Researcher: The site on PqqD, the pyrroloquinoline quinone biosynthesis peptide chaperone from Pseudomonadota, is largely helical and mixes oily side chains with charged ones. How does an antibody Fv cover the first kind without paying too much to strip water from the second?

The target sequence is MFRWEESQQAYVLMYPEGIVKLNTTAGEILTRCNGTNTVDDIVHQLSKLFSEQPEFIEPRVHQFLEVCHGKGWIQPQS

The starting Fv is VH: QVQLVQSGAEVKKPGSSVKVSCKASGGTLSDYYIHWVRQAPGQGLEYLGYIIPDYDSPNYNEKFKGRVTITADKSTSTAYMELSSLRSEDTAVYYCARERFTISAGGMDYWGQGTMVTVSS VL: DVVMTQSPLSLPVTLGQPASISCRSSQSVQISSGGSILYWFQQRPGQSPRRLIYKISTRASGVPDRFSGSGSGTDFTLKISRVEAEDVGVYYCMQDQLTRYTFGQGTKLEIK

The two are predicted to dock like this:
Amino acid sequence: MFRWEESQQAYVLMYPEGIVKLNTTAGEILTRCNGTNTVDDIVHQLSKLFSEQPEFIEPRVHQFLEVCHGKGWIQPQS
Amino acid sequence: QVQLVQSGAEVKKPGSSVKVSCKASGGTLSDYYIHWVRQAPGQGLEYLGYIIPDYDSPNYNEKFKGRVTITADKSTSTAYMELSSLRSEDTAVYYCARERFTISAGGMDYWGQGTMVTVSS
Amino acid sequence: DVVMTQSPLSLPVTLGQPASISCRSSQSVQISSGGSILYWFQQRPGQSPRRLIYKISTRASGVPDRFSGSGSGTDFTLKISRVEAEDVGVYYCMQDQLTRYTFGQGTKLEIK
């Protein structure tokens, strides 16, 4: 389970063996993984949020999504 | 001022393993990639792989065919690179470098001092 | 793998004169938005590499403004407007495309 945790001022990801405290970048990416956003949607939204050009955001989004997929934190859409 | 301090020089025999450490002095490994890069004498830079210590997520250059293992211990703010089945071609200076885990592409902004590994019989 | 090719490999330069180093990738290092992730590093004799330029053209903190980066697609350039003695060393480009990090072979800058 993924959520913002007020007591820690951080995003957290809960899984059977414990809790993963996420940094801000990871949390903002996962917040936008809602089943309807494409990667391009996520990159565009983050570009606005961080005032950064999409071409410098996109590789980091892909890298983190690969981490999440390898860890089983997210599932690819069918 | 944050520094990456690496373990000392090592002399190894072919077929053995070496484990190089990289300690964050005056800071932590949180929010960083830790990269490993080597440089054989008189040669250019060669990328080995990275780890994201926060997520225990390593990634390796396939050239090394599972000979390299990258780990981190957040409690000691130390990353490690282990290279096994050493050959004379593995003689090189081994560097660690950090990159802030962020959506902006910053690159390796700080490098350790390097660790000389000599493989000789 | 993306191969990064630097030119020249050896670059003798007179103090105070400009220098230019080329880096070409074997395939585009572009992301879906048409941009590229490219870095330049400097390694002075006997020292660790240091970051000079990231995001193609952004100077790292503490890097003099005589260093500039440019380029797109497959062709990238590092320029030094006025070479100083402290600029002696080897310069590397590096690409960062989805966990595939590769360096150019290096360009040795020397004063002559």

Modeller: We can compare variants, bearing in mind that every structure and outcome here is computed rather than measured. Numbering is sequential along each chain, and binder residues are marked VH or VL.

Researcher: Assume the first round introduces glutamine in place of VH Thr102 and histidine in place of VL Thr99. Is binding predicted to drop?

Modeller: No, it's predicted to stay level, so the starting design stands. In CDR-H3, glutamine only grazes target Thr25 and Arg60, as threonine does. In CDR-L3, histidine takes over threonine's contact with target Gln63.

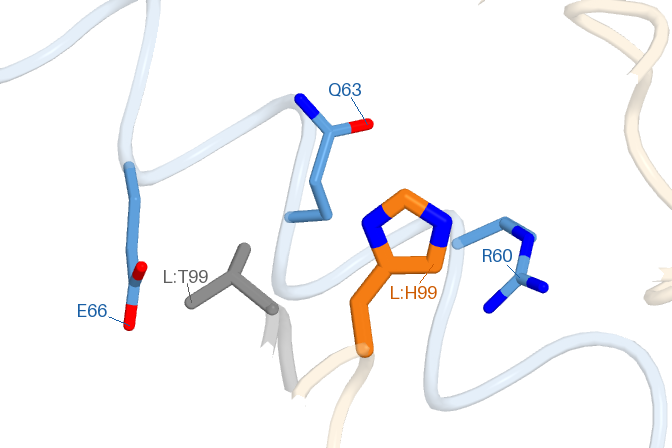
Histidine in place of VL Thr99 near target Arg60, Gln63 and Glu66, with the old side chain gray, the new one orange and the target's residues blue. Dashes in these pictures mark polar contacts in a single prediction; the discussion ignores those that don't recur across predictions.

Researcher: Give me a call on glutamate in place of VH Gly107 with histidine in place of VL Gly35: keep, cut, or indifferent?

Modeller: Cut; predicted binding worsens. The CDR-H3 glycine has no lasting target contact, and the CDR-L1 glycine just brushes target Glu55. The variant cannot be placed reliably. The loops may need glycine's small size or flexibility, but neither change can be singled out.

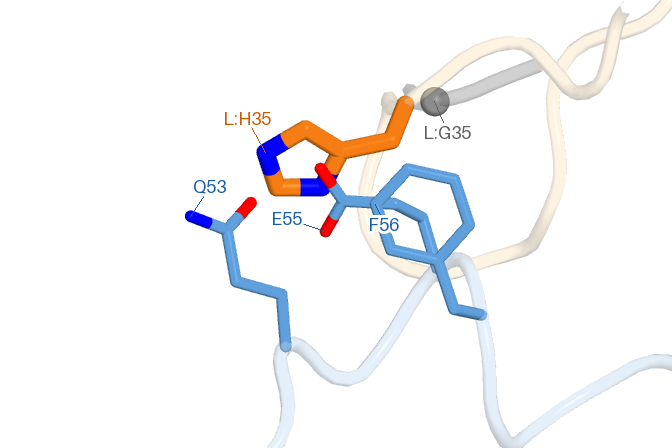
Histidine in place of VL Gly35, overlaid on the earlier pose near target Gln53, Glu55 and Phe56.

Researcher: Were the binder to carry glycine in place of VL Ile31 and tryptophan in place of VL Lys55, how would it fare?

Modeller: Far worse than the best design so far, by prediction. VL Ile31 rests against target Glu58 and Pro59, while VL Lys55 forms a salt bridge with target Glu52 and leans on Phe56. No dependable pose emerges, so I can only infer a cost from removing the nonpolar side chain, the charge, or both.

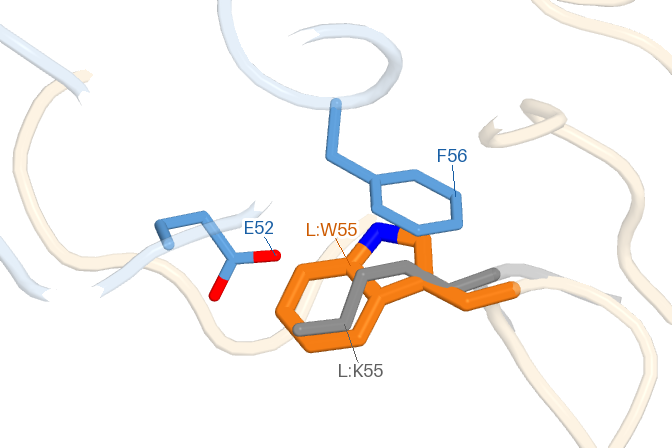
Tryptophan in place of VL Lys55, overlaid on the earlier pose near target Glu52 and Phe56.

Researcher: Would histidine in place of VH Thr102 disrupt binding?

Modeller: No, it enhances predicted binding and is carried forward. Like threonine and glutamine at this position, histidine only skims target Thr25 and Arg60, so the contacts don't explain the gain.

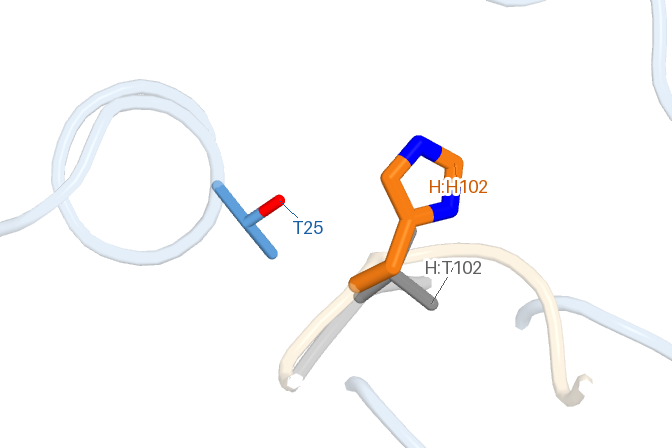
Histidine in place of VH Thr102, beside target Thr25.

Researcher: Does phenylalanine in place of VH Asp31 weaken or strengthen binding?

Modeller: It weakens modelled binding, so aspartate stays. This CDR-H1 residue hydrogen-bonds to Asn23 in a target loop. Phenylalanine lies against the same asparagine but cannot make that bond, which suggests the amide prefers a polar partner here.

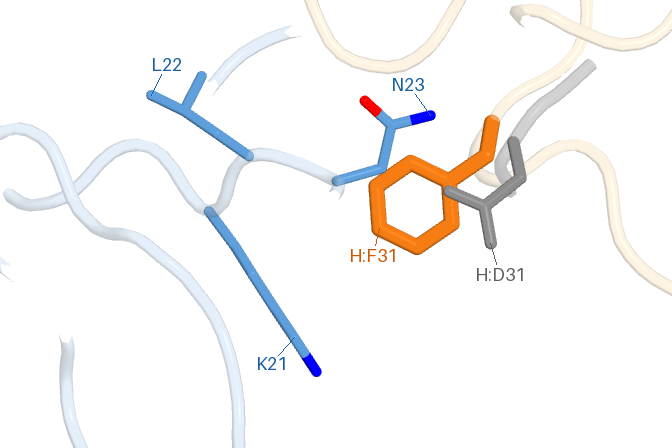
Phenylalanine in place of VH Asp31, with target Lys21, Leu22 and Asn23.

Researcher: Assume the next round brings tryptophan in place of VH Tyr33 and aspartate in place of VH Ser104. Is binding predicted to drop?

Modeller: Yes, it's predicted to drop steeply, and neither is kept. VH Tyr33 hydrogen-bonds to target Gln63, and VH Ser104 to target Glu52. Tryptophan may be too bulky, and aspartate may repel the glutamate, but with two changes and no trustworthy pose, both ideas are conjecture.

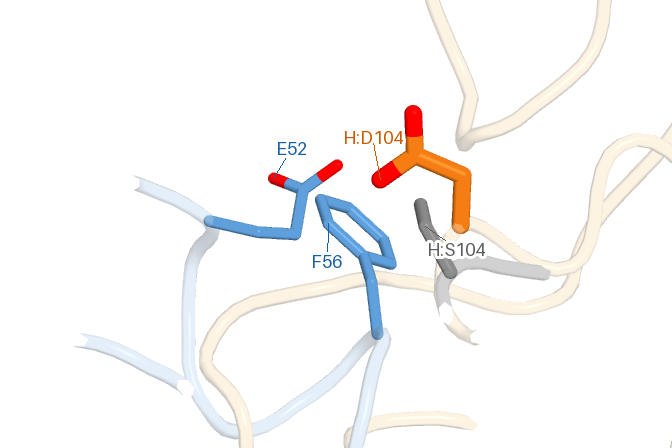
Aspartate in place of VH Ser104, overlaid on the earlier pose near target Glu52 and Phe56.

Researcher: Your call on histidine in place of VL Ile37: keep, cut, or indifferent?

Modeller: Cut; computed binding worsens. This CDR-L1 isoleucine covers target Phe56 and Pro59, whereas histidine holds only Phe56. Nearby, VL Ile31 loses target Pro59, and VL Ser32 loses a backbone hydrogen bond to target Glu58. The two nonpolar target rings probably suit an aliphatic partner better than a polar imidazole.

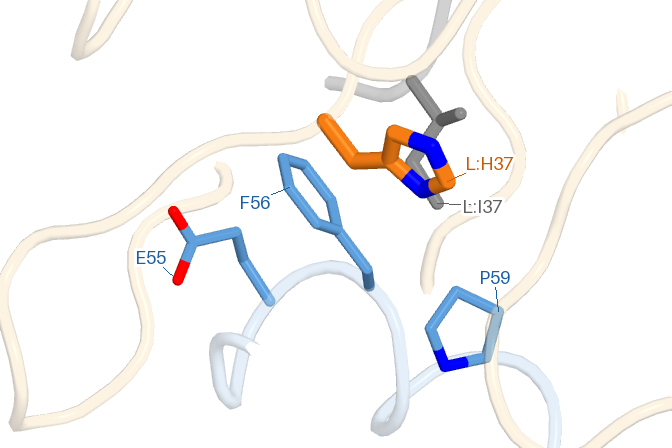
Histidine in place of VL Ile37, with target Glu55, Phe56 and Pro59.

Researcher: Were the binder to carry leucine in place of VL Lys55, how would it compare with the best design so far?

Modeller: It's expected to bind less well, so lysine stays in CDR-L2. Leucine still meets target Phe56, but the salt bridge to target Glu52 goes, as does the hydrogen bond from VH Ser104 to that glutamate. Nonpolar contact alone apparently cannot replace the positive charge.

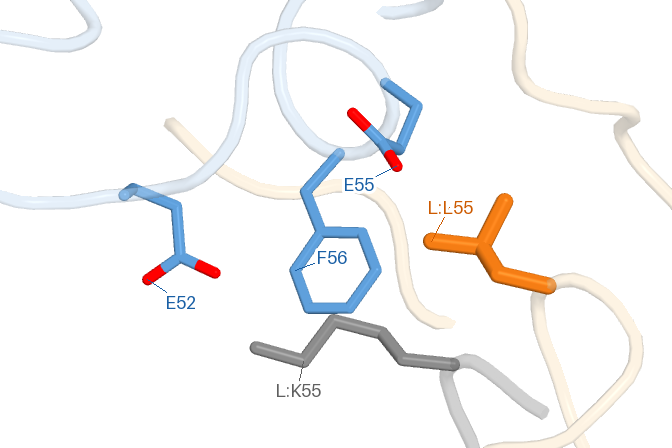
Leucine in place of VL Lys55, with target Glu52, Glu55 and Phe56.

Researcher: Would alanine in place of VH Pro58, together with glutamine in place of VL Asp96, disrupt binding?

Modeller: No, predicted binding improves, and both are carried forward. Neither residue at VH position 58 makes steady target contact. In CDR-L3, aspartate's salt bridge to target Arg60 gives way to glutamine lying against target Pro59. VH Tyr33 gains a hydrogen bond to that arginine, and several packing contacts come and go. The arginine, also paired with VH Glu99, may not need a second acid, or alanine may relax CDR-H2. This round cannot separate the two.

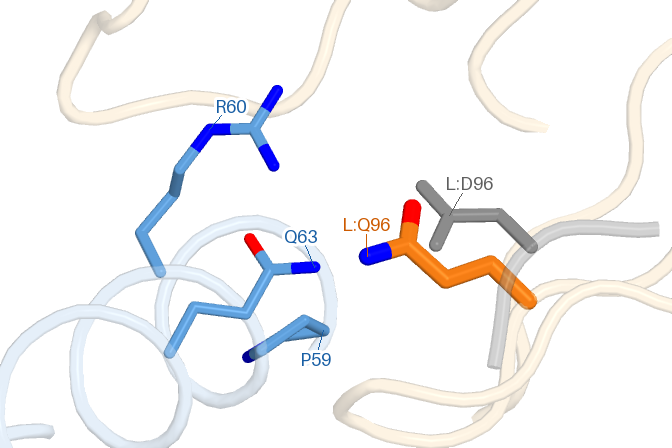
Glutamine in place of VL Asp96, with target Pro59, Arg60 and Gln63.

Researcher: Does phenylalanine in place of VH Ile52, with threonine in place of VH Gly106, weaken or strengthen binding?

Modeller: The pair weakens predicted binding and is dropped. VH Ile52 grazes target Val67, and phenylalanine adds only a glancing touch on target Phe64. Threonine, like glycine, just brushes target Arg60. VL Leu98 loses a backbone hydrogen bond to target Gln63. The added bulk buys no firm contact and may shift the loops.

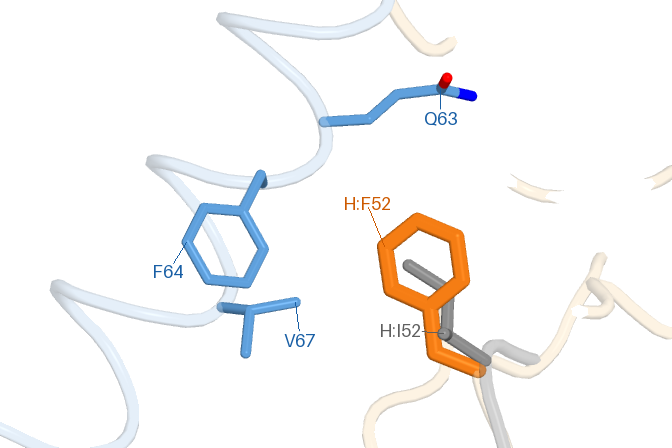
Phenylalanine in place of VH Ile52, with target Gln63, Phe64 and Val67.

Researcher: Assume tyrosine is introduced in place of VL Ile31. Is binding predicted to drop?

Modeller: No, it's predicted to stay level, and isoleucine remains. In the best design so far it contacts target Glu55 and Glu58, and tyrosine reaches target Pro59 as well. VL Ser33 gains a hydrogen bond to target Glu55 while VL Ser32 loses a backbone one to target Glu58, so gains and losses may cancel.

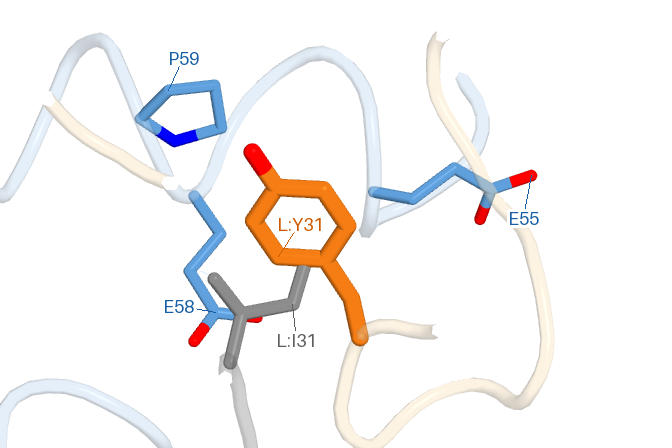
Tyrosine in place of VL Ile31, with target Glu55, Glu58 and Pro59.

Researcher: Give me a call on leucine in place of VH Tyr33: keep, cut, or indifferent?

Modeller: Keep; predicted binding improves. Tyrosine hydrogen-bonds to target Arg60 and Gln63, which leucine hardly reaches. However, VH Arg100 and VH Phe101 gain backbone hydrogen bonds to target Arg60 and Thr25 respectively, and VH Ile103 regains contact with target Ile29. A smaller CDR-H1 side chain may let CDR-H3 settle closer, outweighing the lost contacts.

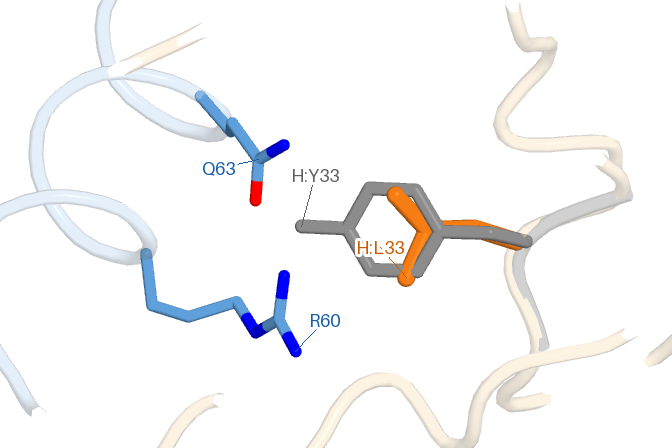
Leucine in place of VH Tyr33, with target Arg60 and Gln63.

Researcher: Were the binder to carry glutamine in place of VH Tyr50, how would it fare?

Modeller: Worse than the best design so far, by prediction. The CDR-H2 tyrosine rests on target Gln63, and glutamine hydrogen-bonds to it instead. Meanwhile VH Ser57 loses target Val67, VH Asn59 its bond to target Glu66, and VH Phe101 its bond to target Thr25. The ring seems to support the surrounding interface.

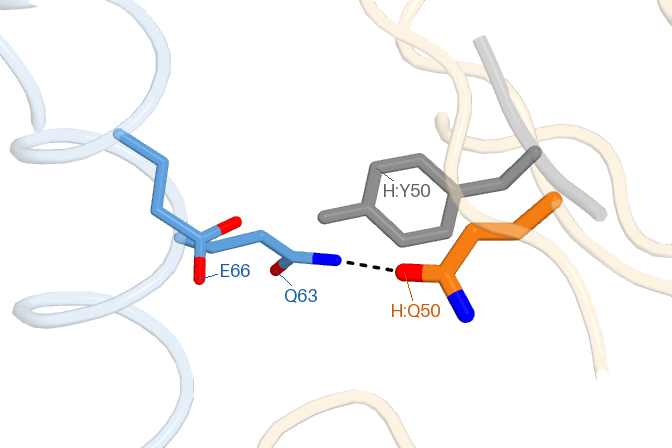
Glutamine in place of VH Tyr50, with target Gln63 and Glu66.

Researcher: Would proline in place of VH His102, with glycine in place of VL Leu98, disrupt binding?

Modeller: Yes, modelled binding is severely disrupted, and both are dropped. Proline retains histidine's backbone hydrogen bond to target Arg60, but neighbouring VH Phe101 loses its hold on target Thr25. VL Leu98 lies against target Glu58 and His62, whereas glycine only skims that helix. Loop distortion, lost packing, or both could be responsible.

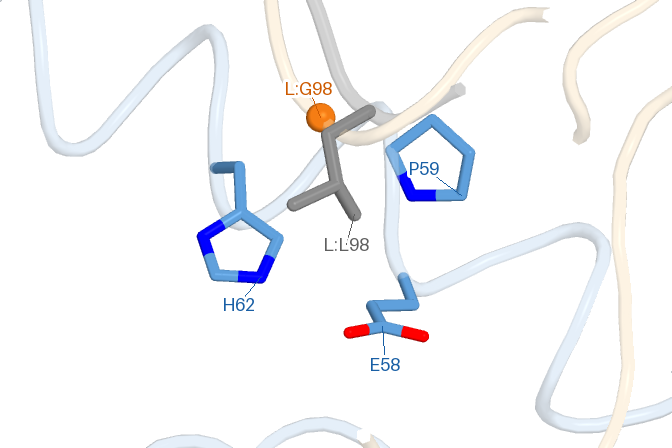
Glycine in place of VL Leu98, with target Glu58, Pro59 and His62.

Researcher: Does glycine in place of VH Asp56 weaken or strengthen binding?

Modeller: Neither; predicted binding is steady, and aspartate stays. In this design it only brushes target Lys71, and glycine makes no lasting contact. Those opposite charges apparently contribute little.

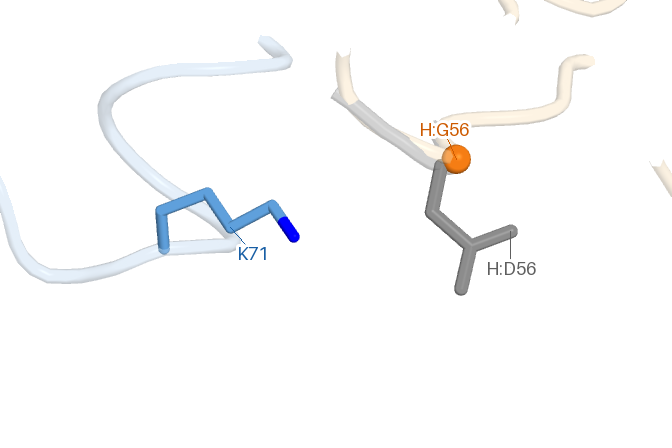
Glycine in place of VH Asp56, near target Lys71.

Researcher: Assume tyrosine is introduced in place of VH Phe101. Is binding predicted to drop?

Modeller: Yes, it's predicted to drop, so phenylalanine stays. It nestles among target Asn23, Thr25, Arg60 and Phe64, with backbone hydrogen bonds to the first two. Tyrosine loses both bonds and the Phe64 contact, suggesting that its hydroxyl fits poorly and displaces the residue.

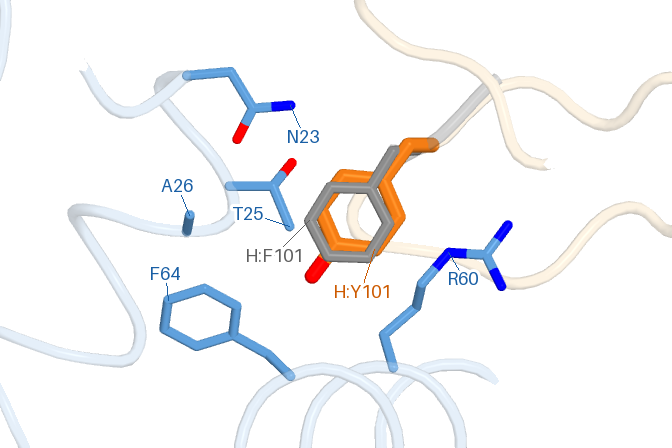
Tyrosine in place of VH Phe101, with target Asn23, Thr25, Ala26, Arg60 and Phe64.

Researcher: Which design ranks best overall?

Modeller: The one with VH Leu33, VH Ala58, VH His102 and VL Gln96. It's predicted to bind far better than the start, with moderate confidence in the modelled interface.

Its sequence is VH: QVQLVQSGAEVKKPGSSVKVSCKASGGTLSDYLIHWVRQAPGQGLEYLGYIIPDYDSANYNEKFKGRVTITADKSTSTAYMELSSLRSEDTAVYYCARERFHISAGGMDYWGQGTMVTVSS VL: DVVMTQSPLSLPVTLGQPASISCRSSQSVQISSGGSILYWFQQRPGQSPRRLIYKISTRASGVPDRFSGSGSGTDFTLKISRVEAEDVGVYYCMQQQLTRYTFGQGTKLEIK

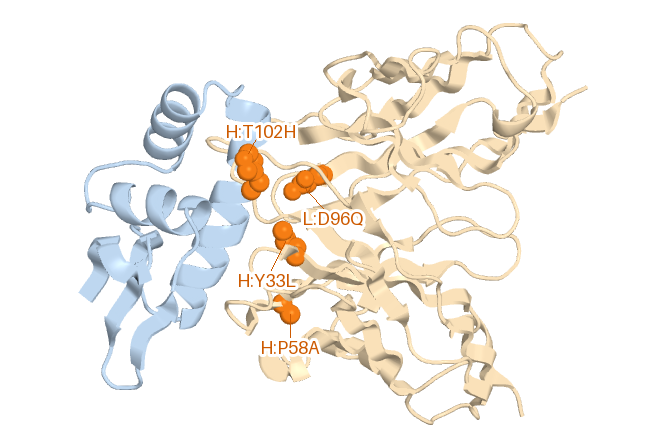
The whole final complex, with the target pale blue, the binder pale orange and side chains that differ from the start as orange spheres.

Researcher: What does this target want from a binder?

Modeller: The predictions favor nonpolar cover for its oily patches: VH Phe101 against target Phe64, and VL Ile37 over target Phe56 and Pro59. VH Tyr55 and VH Ile103 also pack extensively, though no round varies them. For charge, the predictions favor VL Lys55 at target Glu52, and the model pairs VH Glu99 with target Arg60 without needing an acid at VL position 96. They also favor a ring at VH Tyr50, a polar partner at VH Asp31, histidine at VH position 102, and leucine over tyrosine at VH position 33.

They disfavor adding a hydroxyl to VH Phe101, putting a polar ring at VL Ile37, or removing the charge of VL Lys55. Less certainly, because those changes come in pairs, they disfavor enlarging loop glycines, reducing packing residues to glycine, and placing an acid beside target Glu52.